Client: One leucine on my target, a restriction endonuclease from Pseudomonadota, lies against two helices of my minibinder at once.

The target is: MLNPTKVAGFTKRLLDLGSLAPHPRGYAFEEFLRDLFDAYRLEAHKAFRNRGEQIDGSFQLDGHTYLLEAKWQNAPSDAADLHVFQGKIGEKSDWSRGLFVSYAGFSADGLAAFGRAKRIICMDGLDMHEALSRGISLDKLLRDKARKAAETGLPFVRVCDL

The starting binder is: GIKDVDLSDEGTFEEGMTYLIKELPKILKPPMVSLIRYIFNAFKAAKAAGDDKAAQELRQILIEILDYIVRHQ

Structure prediction before any mutation:
């Protein structure tokens, strides 16, 4: 649980990002998420390359390594975006999982076309704002999302449905 | 209206915030309104606890958030 002053600071920073042009906004959003995850002590790591693929970051949760993808485009993310990220994680029985954060959200058709996620969980901007406003610890939120994904096979379960 | 509220006066800040929070749903989505309300409640709790440093920091951030919102309306 972050103290309210830190929550307020992250809130202002997130609003400020919204006034950037889409490309610099995407980079700033990646950095924002890393700082937010660090504040929740998730051992966030910077962007890196894996087998030539650009990975936006990683973090640790409950002994699992999560690879992070962060998008803030004008349109919701679709199945193609999710498939690209799935490919970055790898097709084998790798040890890594994935968190795909799309501030603009996910299209319903895209989620349906992507289907069941084996190792990916999803978060959108509304989830993030709701978690902050309810004072939910981000680690608990991510843990609950991972559990629901395992129970249902659905990559995206909203915070309000947990 | 919303842009007529002066949050810079410490003596009327809480009245101004209370008014603004009731008006914000007209221009903001519910999660953002809830987040601003959460921060304001934290300000009130800090003030009641005598934590003047936290109260001032929260007040300043709220002023900045609301200035941003008015400017981008």
């Amino acid at each position: 649980m972050l103290n309210p002053t830190k929550v307020a600071g992250f809130t202002k920073r997130l609003l400020d990002l919204g006034s950037l042009a889409p490309h610099p906004r995407g980079y700033a959003f990646e950095e924002f998420l890393r700082d937010l995850f660090d504040a929740y002590r998730l051992e966030a790591h910077k962007a890196f390359r894996n087998r030539g693929e650009q990975i936006d970051g990683s973090f640790q949760l409950d002994g699992h390594t999560y690879l992070l993808e962060a998008k803030w485009q004008n349109a919701p993310s679709d199945a193609a975006d999710l498939h690209v990220f799935q490919g970055k994680i790898g097709e084998k029985s790798d040890w890594s999982r994935g968190l795909f954060v799309s501030y603009a959200g996910f299209s319903a058709d895209g989620l349906a076309a992507f289907g069941r996620a084996k190792r990916i969980i999803c978060m959108d901007g509304l989830d993030m704002h709701e978690a902050l406003s309810r004072g939910i610890s981000l680690d608990k939120l991510l843990r609950d999302k991972a559990r629901k994904a395992a129970e249902t096979g659905l990559p995206f379960v909203r915070v309000c449905d947990l | 209206g919303i842009k007529d509220v002066d949050l810079s006066d410490e003596g009327t800040f809480e009245e101004g915030m209370t008014y603004l929070i009731k008006e914000l749903p007209k221009i903001l989505k519910p999660p953002m309104v809830s987040l601003i309300r959460y921060i304001f409640n934290a300000f009130k709790a800090a003030k009641a606890a005598g934590d003047d440093k936290a109260a001032q920091e929260l007040r300043q951030i709220l002023i900045e958030i609301l200035d941003y919102i008015v400017r981008h309306q």

How do they meet?

Consultant: That leucine is target Leu15. Binder helices 2 and 3 cover the target's helical stretch from Pro4 to Ser19, and helix 2 also reaches another, from Leu126 to Ser133. The structures are computed and every outcome is inferred from them, so nothing here is measured.

Client: Is the effect of the binder mutation p.Leu28Met on affinity positive, negative, or null?

Consultant: Positive, by prediction, so this variant becomes the reference, the best design so far and the base for further mutations. Neither leucine nor methionine keeps a steady contact with the target from this loop position, so the contacts leave the gain unexplained.

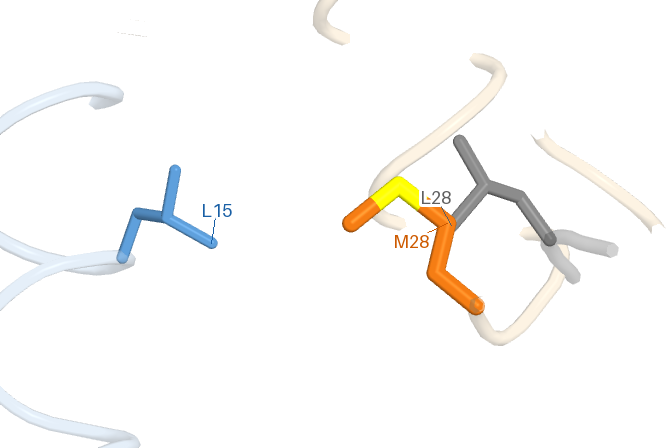
The site of p.Leu28Met near target Leu15, with the old side chain gray, the new one orange and the target residue blue. Only one of the repeated predictions is pictured each time, with dashes for its possible hydrogen bonds; some don't hold up in repeat predictions, and the text doesn't count them.

Client: Would p.Leu66Ile + p.Tyr68Asn likely compromise the binder's hold?

Consultant: Unlikely; the hold is predicted to tighten, and both mutations join the reference. On helix 3, Tyr68 rests against target Leu15 and Asp16 and hydrogen-bonds to Ser19. The smaller Asn68 stays against Leu15 and hydrogen-bonds to Asp16, while binder Met32 gains target His129. An amide may suit this polar edge, but although position 66 has no lasting contact, neither mutation can take the credit alone.

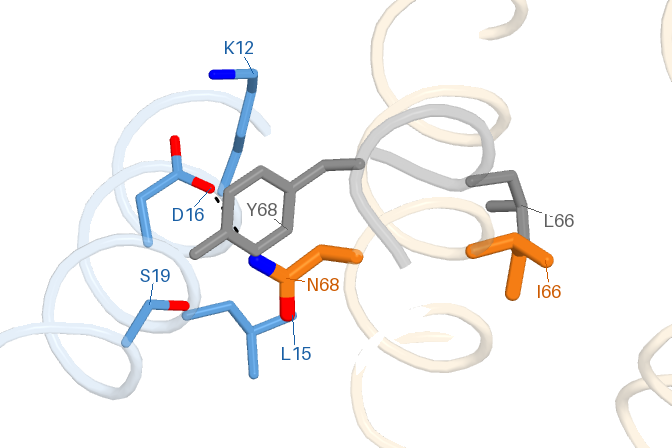
The pair p.Leu66Ile + p.Tyr68Asn, with target Lys12, Leu15, Asp16 and Ser19.

Client: Can p.His72Ser be regarded as beneficial for engaging the target?

Consultant: No, it is predicted to be detrimental, and the reference stands. His72, near the end of helix 3, hydrogen-bonds to target Ser19. Serine has no stable contact, probably because it is too short to span the gap.

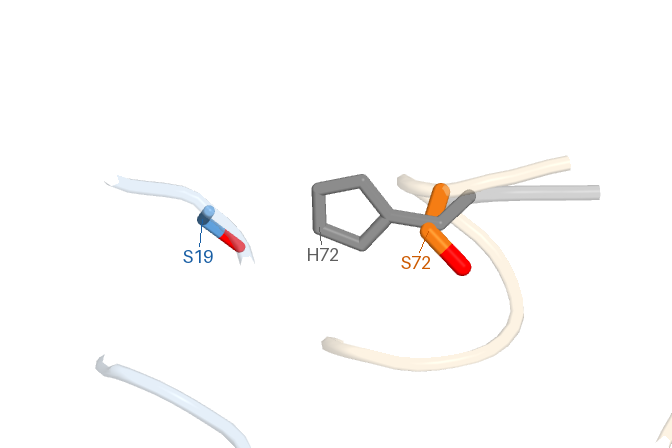
A close view of p.His72Ser and target Ser19.

Client: What is the effect of p.Tyr38Asn + p.Asn68Tyr on affinity?

Consultant: Strongly negative in the prediction, so neither is kept. In the reference, Tyr38 on helix 2 lies across target Pro4, Val7 and Ser133, and Asn68 meets target Leu15 and Asp16. The variant cannot be placed reliably on the target. Earlier designs accommodate Tyr68, which casts suspicion on losing the ring that bridges the two target helices at 38, but this trial does not separate the mutations.

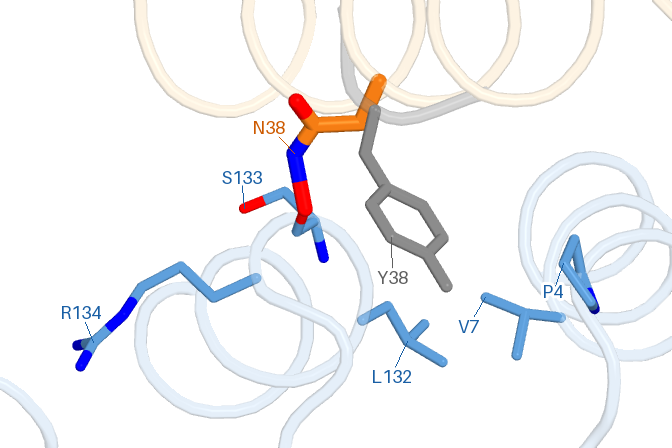
The p.Tyr38Asn site, with target Pro4, Val7, Leu132, Ser133 and Arg134.

Client: Is p.Leu58Glu likely to compromise the hold?

Consultant: Yes, the predicted hold suffers badly, and Leu58 stays. This helix 3 leucine sits against target Thr5, whereas the glutamate variant has no dependable binding arrangement. A plausible reason is the cost of partly burying a charge where a nonpolar side chain fits.

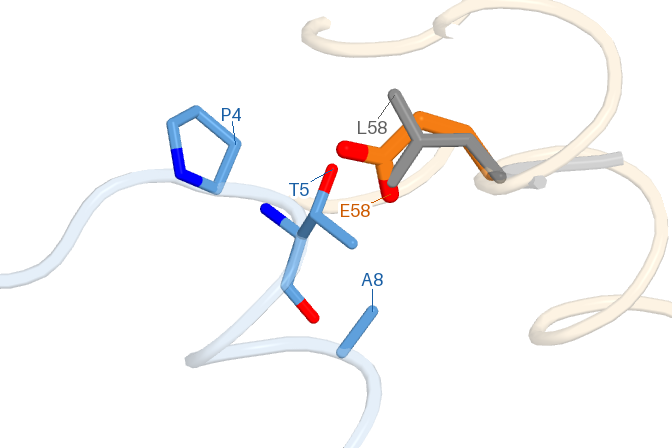
The p.Leu58Glu variant laid onto the reference's pose, with target Pro4, Thr5 and Ala8.

Client: Does p.Pro31Tyr count as beneficial for engagement?

Consultant: No, it is computed to be detrimental and is set aside. Either residue meets target Leu126 and His129 from helix 2, but other contacts shift. Binder Tyr38 gains target Gly135, while binder Met32 loses His129 and binder Ala42 loses Pro4. The bulky ring may change how the helix sits.

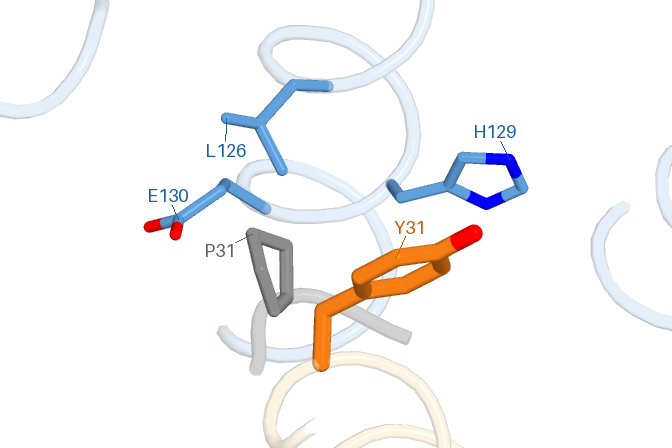
The mutation p.Pro31Tyr beside target Leu126, His129 and Glu130.

Client: Is p.Gly11Ala positive, negative, or null for affinity?

Consultant: Negative, as modelled, so the reference keeps glycine. This binder loop position has no persistent target contact with either residue. The contacts offer no explanation, though the loop may need a backbone shape that glycine adopts more easily.

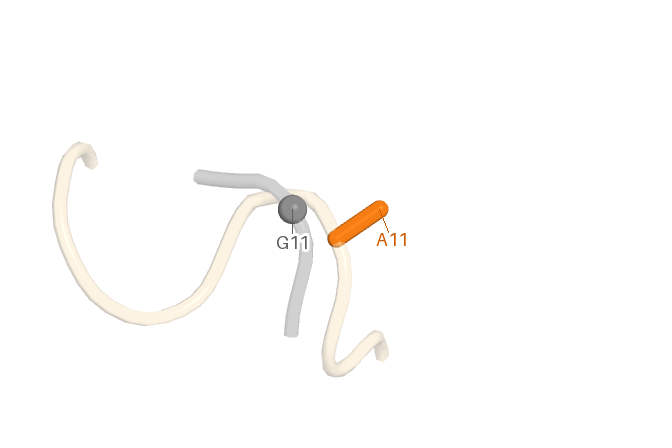
The p.Gly11Ala site, with no target residue close enough to draw.

Client: Would p.Leu35Gly loosen the binder's grip?

Consultant: Unlikely; the predicted grip tightens greatly, and this becomes the reference. Leu35 on helix 2 presses against target Thr11, Leu132 and Ser133, whereas glycine only grazes Thr11 and Ser133. Binder Ile36 now reaches target Leu15, and target Ser19 gains a hydrogen bond from binder Asn68 and contact with His72, although binder Ala42 loses target Pro4. Glycine usually destabilizes helices, but removing bulk here may let the surrounding surface settle more snugly.

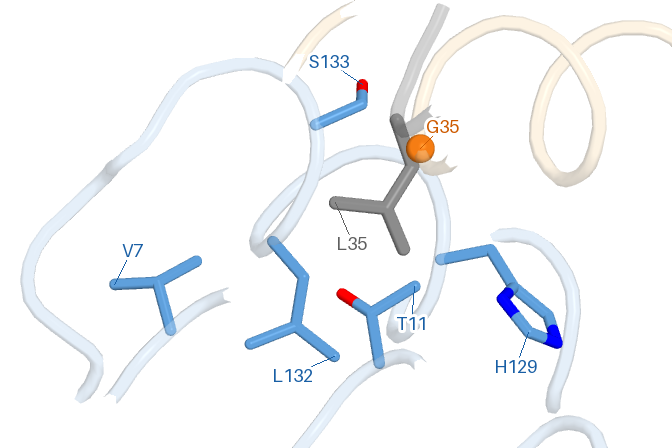
The mutation p.Leu35Gly among target Val7, Thr11, His129, Leu132 and Ser133.

Client: Can p.Ile61Phe be considered beneficial?

Consultant: No, it is predicted to be inconsequential, and Ile61 remains. From helix 3, isoleucine touches target Ala8 and Lys12. Phenylalanine keeps both and adds Gly9, so there seems to be room for a ring but little reward for it.

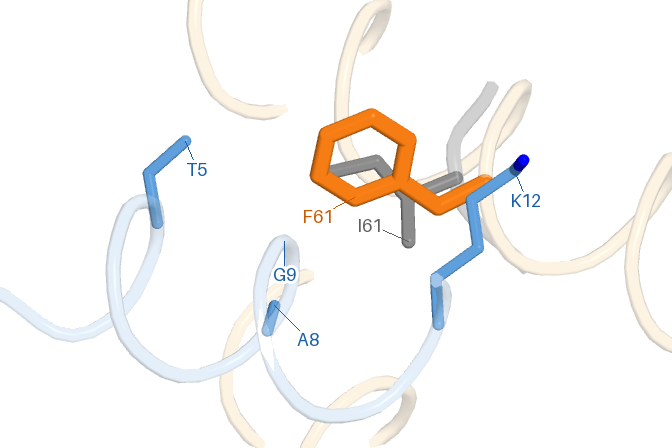
A close view of p.Ile61Phe with target Thr5, Ala8, Gly9 and Lys12.

Client: Which way, if any, does p.His72Arg move affinity?

Consultant: The predicted effect is null, leaving the reference unchanged. His72 now rests against target Ser19, while arginine skims Leu15, Gly18 and Ser19. Given the result with serine, enough length to reach this edge may matter more than the exact chemistry.

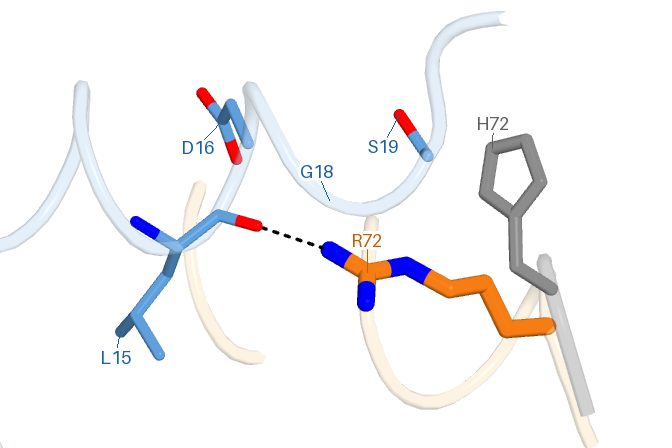
The p.His72Arg site, with target Leu15, Asp16, Gly18 and Ser19.

Client: Would p.Ile39His likely compromise the hold?

Consultant: Yes, a weaker hold is expected, so Ile39 stays. This helix 2 residue covers target Ala8 and Thr11. Histidine adds target Val7 and a hydrogen bond to Thr11, but binder Tyr38 trades target Pro4 and Val7 for Arg134, and binder Asn68 loses its bond to Asp16. The polar ring apparently disturbs more than its new bond repays.

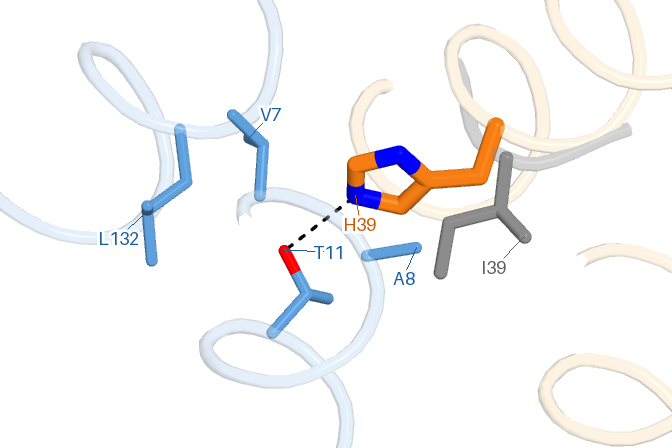
The mutation p.Ile39His beside target Val7, Ala8, Thr11 and Leu132.

Client: Is p.Glu57Thr beneficial for engaging the target?

Consultant: No, it is inconsequential in the prediction and is not carried forward. Both side chains touch target Thr5 from helix 3, though binder Leu58 loses that contact in the variant. The negative charge at 57 appears dispensable.

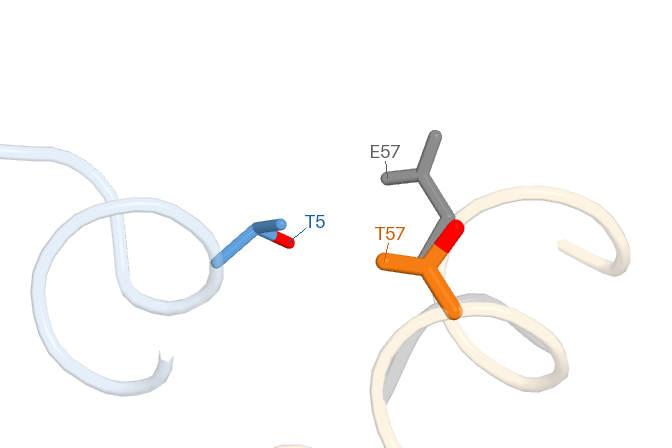
A close view of p.Glu57Thr and target Thr5.

Client: Is the effect of p.Leu58Met positive, negative, or null?

Consultant: Null for predicted affinity, so leucine is retained. Methionine extends the contact from target Thr5 to Pro4 and Ala8 as well, while binder Glu57 loses Thr5. Set beside the glutamate trial, this suggests that nonpolar character matters more here than exact shape.

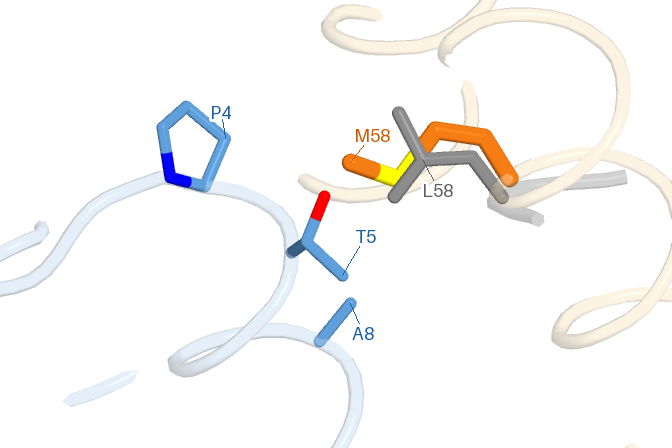
The p.Leu58Met site, with target Pro4, Thr5 and Ala8.

Client: Is p.Met28Tyr likely to weaken the grip?

Consultant: Yes, the modelled grip is far weaker, and Met28 stays. Methionine just brushes target Leu15, and tyrosine finds no regular partner. Nearby, binder Lys29, Pro31 and Met32 lose target Leu126, Glu130 and His129, respectively. The ring may distort the loop leading into helix 2.

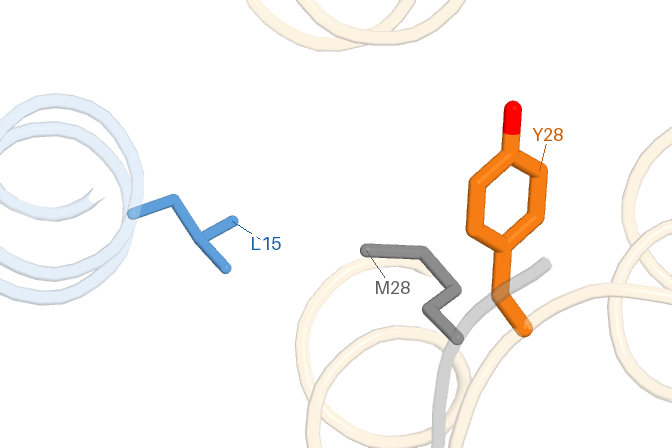
The mutation p.Met28Tyr, shown with target Leu15.

Client: Can p.Glu57Ala be regarded as beneficial?

Consultant: No, it is computed to be inconsequential, and the reference stands. Glutamate lies against target Thr5, which alanine scarcely reaches. As with threonine, the result suggests that this side chain contributes little.

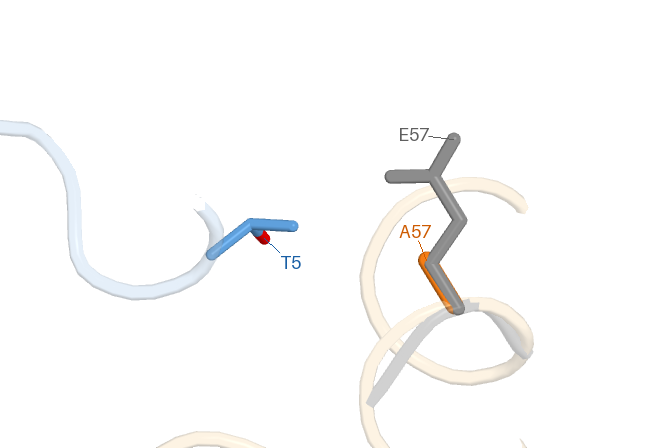
The p.Glu57Ala site beside target Thr5.

Client: What effect does p.Ala54His have on affinity?

Consultant: Essentially none is predicted, so Ala54 is kept. Both residues make only glancing contact with target Thr5 from helix 3, and the added bulk probably lies outside the interface.

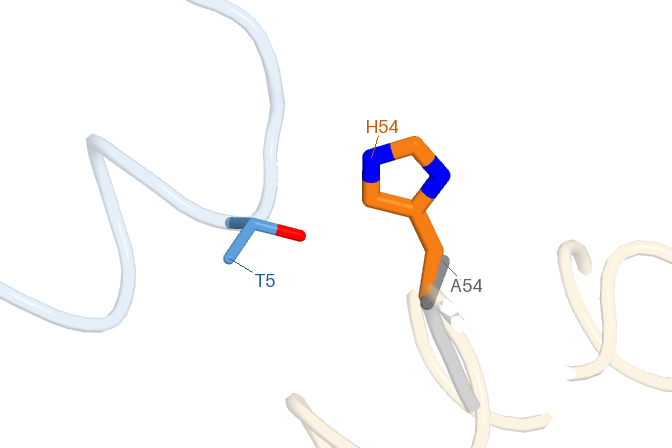
A close view of p.Ala54His and target Thr5.

Client: Which design comes out best overall?

Consultant: The one carrying p.Leu28Met + p.Leu35Gly + p.Leu66Ile + p.Tyr68Asn. It ranks far above the start in the predictions, and its interface is modelled with confidence.

Its sequence is: GIKDVDLSDEGTFEEGMTYLIKELPKIMKPPMVSGIRYIFNAFKAAKAAGDDKAAQELRQILIEIIDNIVRHQ

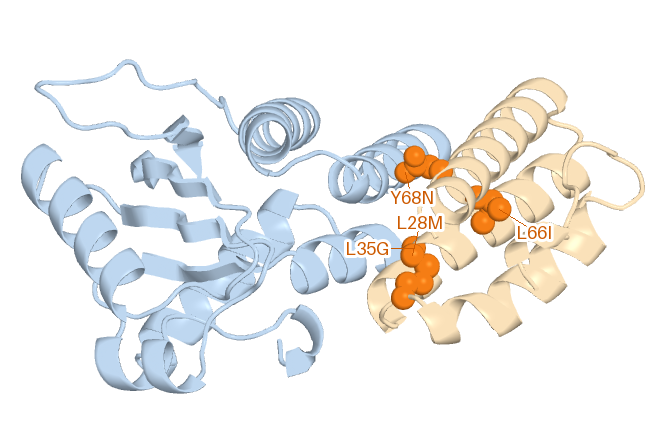
The whole final complex, with the target pale blue, the binder pale orange and the side chains that differ from the start as orange spheres.

Client: So what does this target want from a binder?

Consultant: The predictions favor a close-fitting nonpolar center with polar edges. Binder Met32, Ile36 and Ile65 surround target Leu15, while binder Ile39 and Ile61 cover target Ala8. The aromatic binder Tyr38 spans both target helices, and the compact Pro31 meets target Leu126, His129 and Glu130. Along the edge, binder Glu64 forms a salt bridge with target Lys12, binder Asn68 hydrogen-bonds to target Asp16 and Ser19, and histidine or arginine at 72 reaches Ser19.

Elsewhere on the binder, they favor glycine over leucine at 35, methionine at 28, glycine at 11, and leucine or methionine at 58. Positions 54, 57 and 61 tolerate the mutations tried without gaining from them. The predictions argue against tyrosine at 28 or 31, histidine at 39, glutamate at 58, serine at 72, and asparagine at 38 paired with tyrosine at 68. Above all, they favor side chains that let their neighbors sit well against the target, even at the cost of their own contacts.